# Fitting a minibinder to a thermonuclease family protein

The target is a thermonuclease family protein from *Sphingorhabdus soli*, possibly a single domain of it.

Target sequence: MLAASLVACAAVSPTTRDREPLSACSVTDGDTLRCQDERVRLLGIDAPEMPGHCRQDRTCVEGDPLESKLALEQAIAQKRLTIERVAKDRYGRTLALVFADKQDVSCILLAGGYAVYVERWDNGRRIHNDCPAAAQ

The starting design is a 77-residue minibinder: QPNANLTVEEVIRLFERAWFPDPYFRYHYRRSPVSRRQLRLLIRRFLRRNGLRGQEPFLDEIVRELRRRIRRRFRRQ

The predicted pose of the binder on its target:
Amino acid sequence: MLAASLVACAAVSPTTRDREPLSACSVTDGDTLRCQDERVRLLGIDAPEMPGHCRQDRTCVEGDPLESKLALEQAIAQKRLTIERVAKDRYGRTLALVFADKQDVSCILLAGGYAVYVERWDNGRRIHNDCPAAAQ
Amino acid sequence: QPNANLTVEEVIRLFERAWFPDPYFRYHYRRSPVSRRQLRLLIRRFLRRNGLRGQEPFLDEIVRELRRRIRRRFRRQ
Repeated sequence: MLAASLVACAAVSPTTRDREPLSACSVTDGDTLRCQDERVRLLGIDAPEMPGHCRQDRTCVEGDPLESKLALEQAIAQKRLTIERVAKDRYGRTLALVFADKQDVSCILLAGGYAVYVERWDNGRRIHNDCPAAAQ
Repeated sequence: QPNANLTVEEVIRLFERAWFPDPYFRYHYRRSPVSRRQLRLLIRRFLRRNGLRGQEPFLDEIVRELRRRIRRRFRRQ
């Protein structure tokens, strides 16, 4: 049975997105997780900042940062997580899509008002393609 | 620019067209209602993205009416 699953993974096409298992995650804030020693930043979205973390070089997202953090915690709680890694930023964070039982957690956050879509951060238009209403 | 002359009702219908079919939006309102504050943020962002900033003084009316319609739409299913 496991061998059959590995064989299925060998058939790669340009439109197939590579998703890997993800575990041992804790939520840092509404757009960032720490999974073991990996810092994961959700691609293409921005969440309200924790106190004292709102930088002057961009518009800070309006909203309650604790509500956004809780929403991400609830989106991943007791779920099978997978990750599609896209890039690394200059701070060493992995820019990625994260899925909870095959649902894009960024779409969950955007549709609840817990984060905003940032088109210029959406590498490859991945959030645009996953979230039909939120990325409009 | 676009949408400068829309009525509150027309704004509500635009929001409904964009969001009511969305499975992630329905997820929130079928399982765990989004707080009034979070819905207000979602609607305000919708107004800004759609060139409807002139409707922001009516935001509380828009939120109130959309909450009523969300309850009727998703409770009947």

The site spans a target helix carrying C107, I108 and A111, the following loop from G112 to V116, an acidic patch at E62, D64 and E67, and the chain's end around A133 and Q136. All structures and binding outcomes here are computed, with no experiment behind them.

Every mutation is in the binder. Each trial is compared with the parent, the best design so far, which is kept unless a variant improves on it.

## The target's tail and central helix

Trial 1 makes D22F and R49M. Loop residue D22 rests on target A133, while R49, in helix 3, lies against target Q136 and hydrogen-bonds to its backbone. Would this pair mature affinity?

No, predicted affinity erodes sharply, and the variant cannot be placed reliably. Methionine's side chain cannot donate a hydrogen bond, which may matter, though either mutation could be responsible.

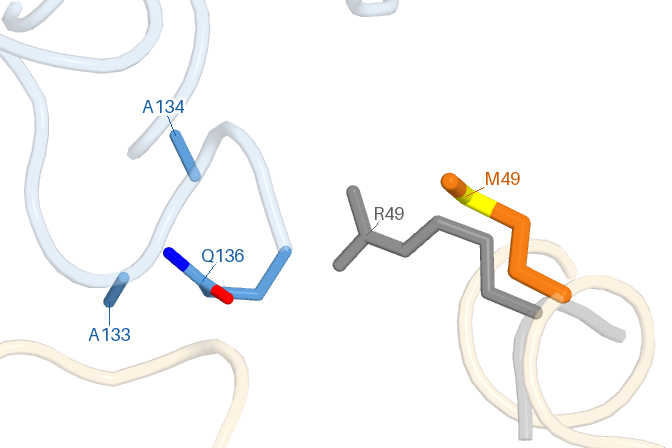
R49M near target A133, A134 and Q136, overlaid on the parent's pose, with the old side chain gray, the new one orange and target residues blue. In every panel, a dashed line is a polar contact in that particular model; a bond that most other predictions lack is treated as absent in the text.

Trial 2 makes Y24W and R45Q. In helix 2, Y24 touches target Q103, C107 and I108 and hydrogen-bonds to the D104 backbone. In helix 3, R45 bonds to the backbones of target E62 and G113 and touches V116. What is the consequence for binding?

Predicted binding is greatly reduced. W24 meets target C107, I108 and D130, Q45 keeps only V116, and their hydrogen bonds are gone. Binder H28 also loses its bond to I108. These losses probably outweigh a new contact between binder R49 and target Y117.

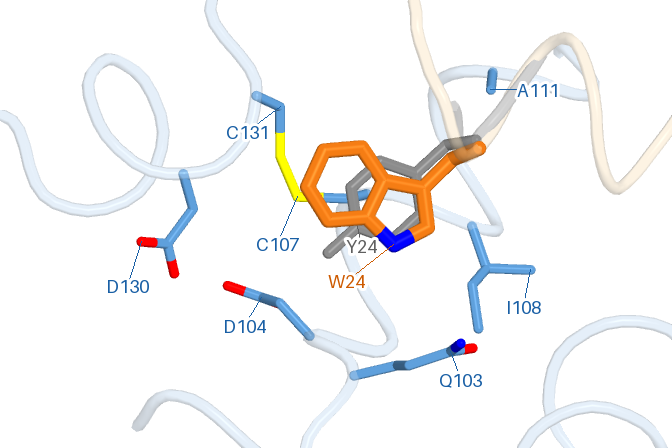
Y24W beside target Q103, D104, C107, I108 and D130.

## The glycine loop and its neighbours

Trial 3 makes Q38D, L41F and R45L in helix 3. Q38 hydrogen-bonds to the target's G113 backbone and touches Y114, L41 leans on E62, and R45 bonds to both the E62 and G113 backbones. Does the modelled complex tighten or loosen?

It loosens greatly, leaving no trustworthy pose. Adding an acid and removing an arginine near the target's acidic patch is plausibly unfavorable.

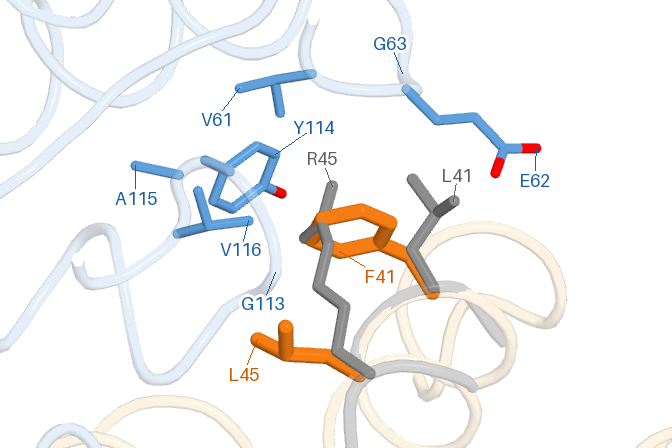
R45L and L41F near target E62, G113 and V116, overlaid on the parent's pose.

Trial 4 makes Y24R, Q38E and L41I. Y24 covers target C107 and I108, Q38 meets G113 and Y114, and L41 touches E62. Would these help or hurt the interaction?

They hurt badly in the prediction, and the binder's placement is uncertain. Arginine may suit the nonpolar helix surface poorly, and glutamate lacks glutamine's hydrogen-bond donor.

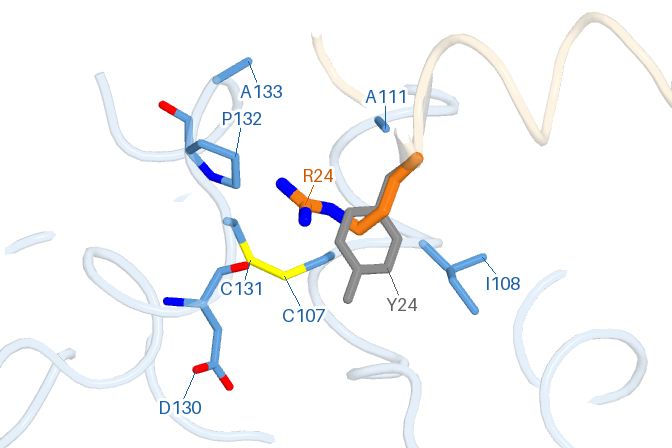
Y24R near target C107, I108 and D130, overlaid on the parent's pose.

Trial 5 makes A18Y, Q38E and L42I. A18, in helix 1, grazes target A133, while Q38 and its helix 3 neighbour L42 both meet G113. Is the complex strengthened or weakened?

It is predicted to be much weaker, with no dependable arrangement. An acid at 38 is again a suspect, but tyrosine's bulk or isoleucine's branching could also interfere.

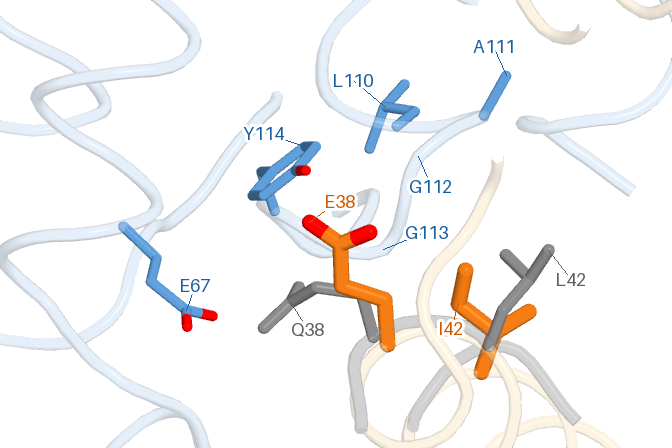
Q38E and L42I near target G112, G113 and Y114, overlaid on the parent's pose.

## The central helix and the acidic patch

Trial 6 makes Y24S and R37N. Y24 lies across the target's central helix, and R37, in helix 3, forms salt bridges with target D64 and E67. How does the variant bind compared with the parent?

It is expected to bind far more weakly, and its pose is unresolved. Serine offers little packing surface and asparagine has no charge, so both patches probably suffer.

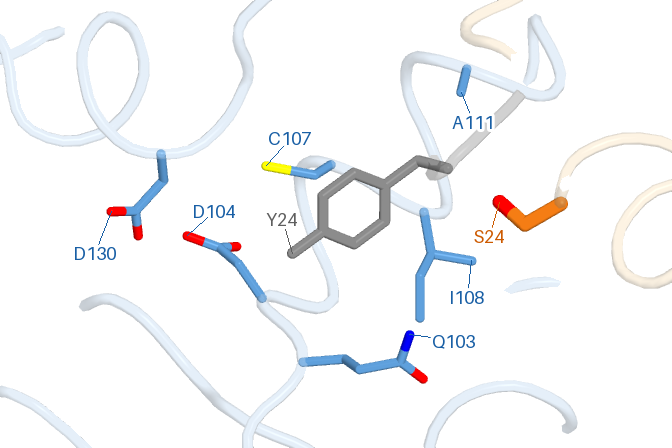
Y24S near target D104, C107 and I108, overlaid on the parent's pose.

Trial 7 makes Y24L, H28V and R37Y. Along from Y24 and its C107 and I108 contacts, H28 touches target I108, A111 and G112, hydrogen-bonding to the I108 and G112 backbones. R37 pairs with D64 and E67. Is this an affinity-maturing change?

No, computed affinity falls steeply. L24 touches only target C107, V28 only I108, and Y37 only G63. The smaller helix 2 side chains cover less surface, and the lost hydrogen bonds and salt bridges likely add to the cost.

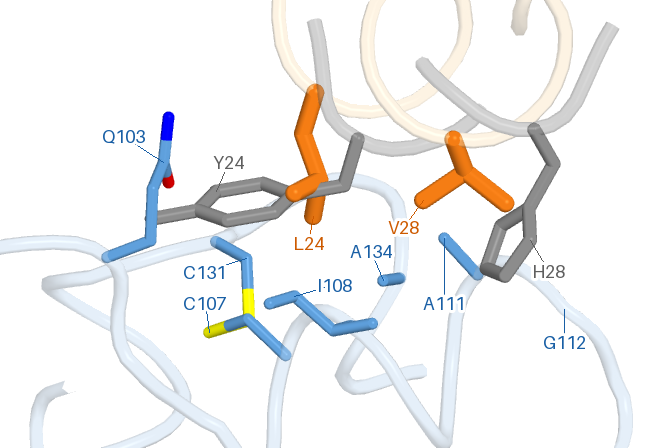
Y24L and H28V beside target C107, I108, A111 and G112.

Trial 8 makes D22W and H28I. D22 touches target A133, and H28 bonds to the I108 and G112 backbones. What happens to binding?

Predicted binding drops a long way, and no convincing complex emerges. Like valine, isoleucine may be a poor substitute for a flat ring at 28, although the bulky W22 could equally be the cause.

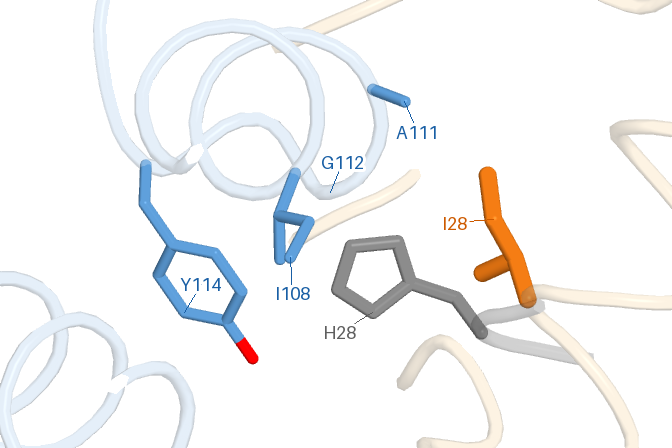
H28I near target I108, A111, G112 and Y114, overlaid on the parent's pose.

Trial 9 makes F25A and R37N. F25, in helix 2, only brushes target A111, whereas R37 engages D64 and E67. In the model, is the complex tighter or looser?

It is far looser, with the docking in doubt. Losing the positive charge is a likely reason, but removing F25's ring might also unsettle the binder's own fold.

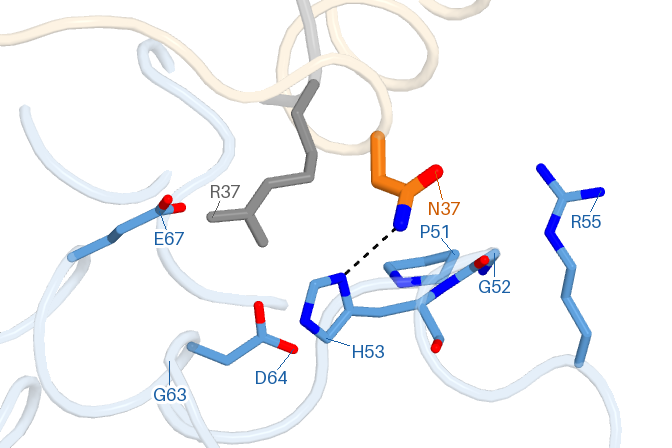
R37N with target G63, D64 and E67.

## Around G113 and Y114

Trial 10 makes F25M and Q38S. F25 skims target A111, and Q38 bonds to G113 while touching Y114. Do these help or hurt?

The prediction is that they hurt considerably, and it settles on no clear pose. Serine may be too small and polar to pack against Y114, but its effect cannot be separated from that of M25.

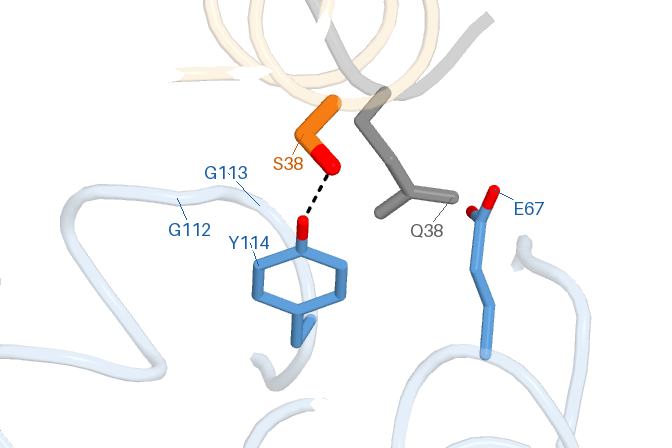
Q38S with target G112, G113 and Y114.

Trial 11 makes A18T and Q38P. A18 has a marginal contact with target A133, and Q38 meets G113 and Y114. Do they strengthen or weaken the complex?

They strengthen the predicted complex, and this variant becomes the parent. T18 still only grazes A133. P38 sits against G113 and Y114 without glutamine's hydrogen bond, and binder H28 loses its I108 bond and A111 contact. Proline's rigid, nonpolar ring may fit this loop well, though the contacts do not clearly explain the gain and T18 may contribute.

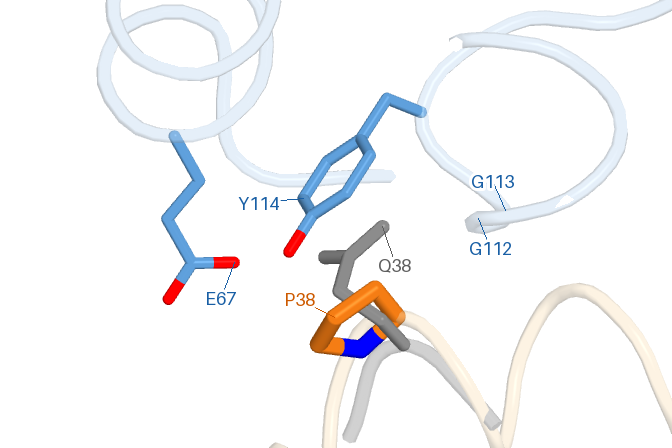
Q38P beside target G112, G113 and Y114.

Trial 12 makes R37L and P38E. In the new parent, R37 pairs with target E67, and P38 rests on G113 and Y114. How does binding compare?

The variant is predicted to bind much more weakly. The pose shifts, neither new residue holds a stable contact, and binder R49 loses a backbone bond to target A135. Trading a positive charge for a negative one may drive helix 3 from the acidic patch.

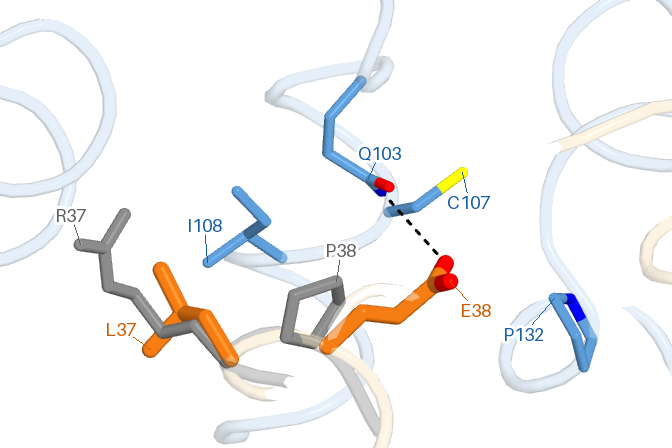
P38E and R37L with target Q103, C107, I108 and P132, the parent overlaid on the new pose.

Trial 13 makes R37H and L42W. R37 holds the salt bridge to target E67, while L42 lightly touches L110, A111 and G113. Would affinity mature?

No, modelled affinity declines heavily. W42 packs against A111 and G113, and binder Y27 and H28 gain contacts with I108, but H37 merely brushes Y114 and R49 loses its A135 bond. Extra packing apparently cannot replace the salt bridge, though tryptophan may carry its own cost.

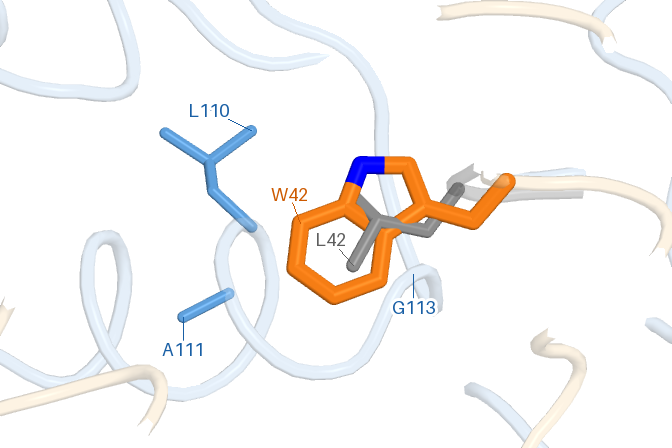
L42W beside target L110, A111 and G113.

Trial 14 makes F25L, R37I and L41F. F25 is at the edge of target A111, R37 pairs with E67, and L41 touches E62. What follows for binding?

Computed binding is much reduced, and the binder finds no secure position. Isoleucine cannot form a salt bridge, and phenylalanine may crowd E62, but neither effect is isolated.

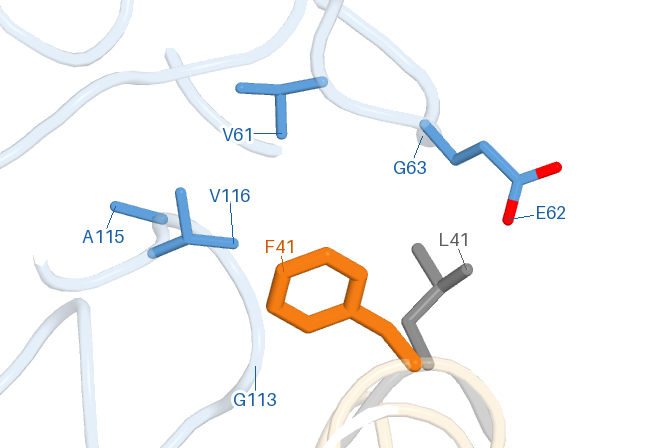
L41F near target E62, G63 and G113, overlaid on the parent's pose.

## The surface around I108 and A111

Trial 15 makes H28F and S32F. H28 now touches target G112, and S32, in the loop after helix 2, has no lasting target contact. Does the model show a tighter or a looser complex?

It shows a tighter one, and both mutations carry forward. F28 spans target I108, G112 and Y114, while F32 reaches Q74, A75 and I108. Binder Y24 adds target C131 and Y27 adds Q103 and I108, though R49 loses its A135 bond. Burying I108 among aromatic rings probably explains the gain.

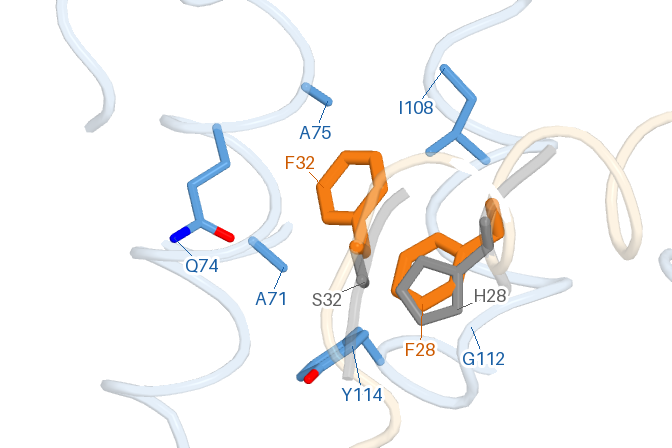
H28F and S32F beside target Q74, A75, I108, G112 and Y114.

Trial 16 makes W19Y, P57R and R67L. W19, in helix 1, touches target A111, A133 and A134. P57 and R67, in helix 4, make no steady contact with the target. Would the change help or hurt?

It helps in the prediction, giving a new parent. Y19 keeps only A133, but binder Y29 gains a hydrogen bond to the target's A111 backbone. The smaller ring may make room for it. R57 and L67 remain out of contact, so any contribution from them is presumably indirect.

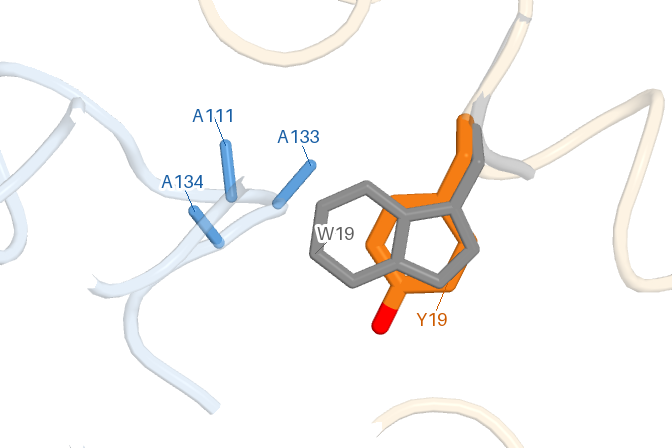
W19Y beside target A111, A133 and A134.

Trial 17 makes Y24M, P33E and L39M. Y24 touches target Q103, D104, C107, I108 and C131 and bonds to the D104 backbone. Loop residue P33 grazes target Q74, and L39, in helix 3, grazes G112. Is the complex stronger or weaker?

Neither: predicted binding is about the same, so the parent stays. M24 keeps C107, I108 and C131, while E33 skims Y114 and M39 skims G112. Binder F25 gains packing on target A111, A133 and A134, perhaps offsetting the hydrogen bonds lost from binder positions 24, 29 and 49.

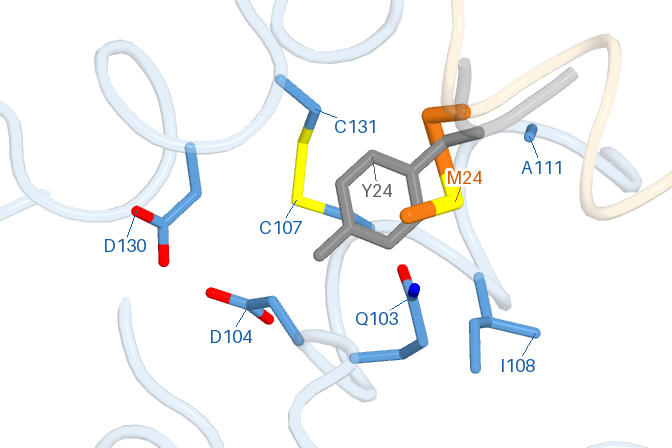
Y24M beside target D104, C107, I108 and C131.

Trial 18 makes Y24K and R49M. Y24 covers target C107, I108 and C131, and R49 bonds to the Q136 backbone. How does this variant bind relative to the parent?

It is expected to bind far more weakly, with no reliable pose. Trial 17 tolerates losing the hydrogen bonds at both positions, so a charge on this nonpolar patch is a likelier problem, though M49 remains a suspect.

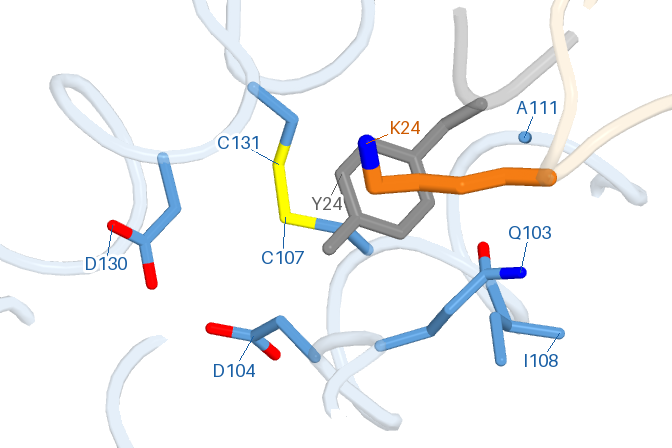
Y24K with target C107, I108 and C131.

Trial 19 makes Y27R, F32M and R37M. Y27, in helix 2, touches target Q103 and I108, F32 touches Q74, A75 and I108, and R37 now pairs with D64. Does this mature affinity?

No, predicted affinity erodes severely. R27 keeps only Q103, M32 only Q74, and M37 has no stable contact. Binder Y29 also loses its A111 bond. Partly uncovering I108 and breaking the salt bridge probably both contribute.

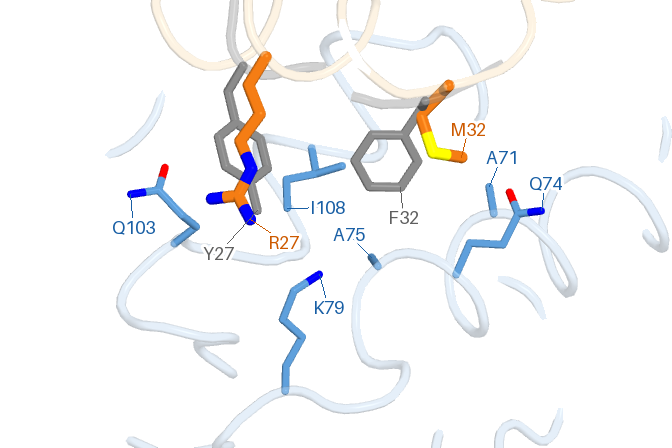
F32M and Y27R beside target Q74, A75, Q103 and I108.

## What this target wants

The best design comes from trial 16 and carries A18T, W19Y, H28F, S32F, Q38P, P57R and R67L. Its interface is confidently modelled, and it is predicted to bind far better than the start.

Final sequence: QPNANLTVEEVIRLFERTYFPDPYFRYFYRRFPVSRRPLRLLIRRFLRRNGLRGQERFLDEIVRELLRRIRRRFRRQ

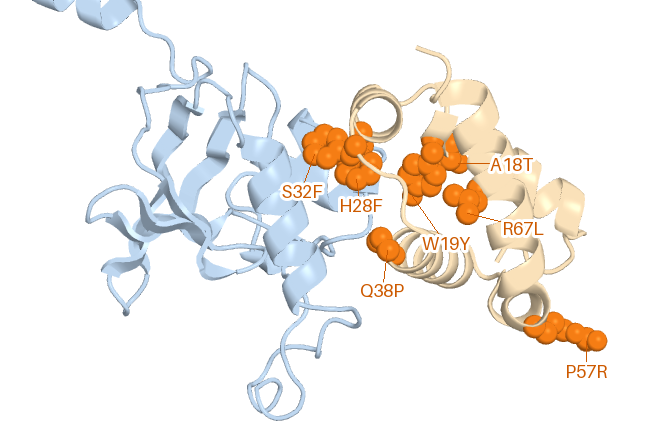
The final complex, with the target pale blue, the binder pale orange and side chains that differ from the start as orange spheres.

The predictions favor aromatic binder residues at 24, 27, 28 and 32, gathered around target I108. Position 24 also covers C107 and C131, and methionine is the only replacement there that appears in a variant matching its parent. Binder Y19 and D22 rest on target A133, and Y29 bonds to the A111 backbone.

On helix 3, they favor proline at 38 against target G113 and Y114, leucine at 41 against E62, and arginine at 37 for the acidic patch. Every variant lacking R37 is predicted to be far worse. Binder R44 pairs with target E62, R45 packs against V116, and R49 bonds to the Q136 backbone.

The predictions argue against acids at 38, small or positively charged side chains at 24, valine or isoleucine at 28, and giving up the helix 3 arginines at 37, 45 or 49. Because every trial combines mutations, each single-position preference remains an inference.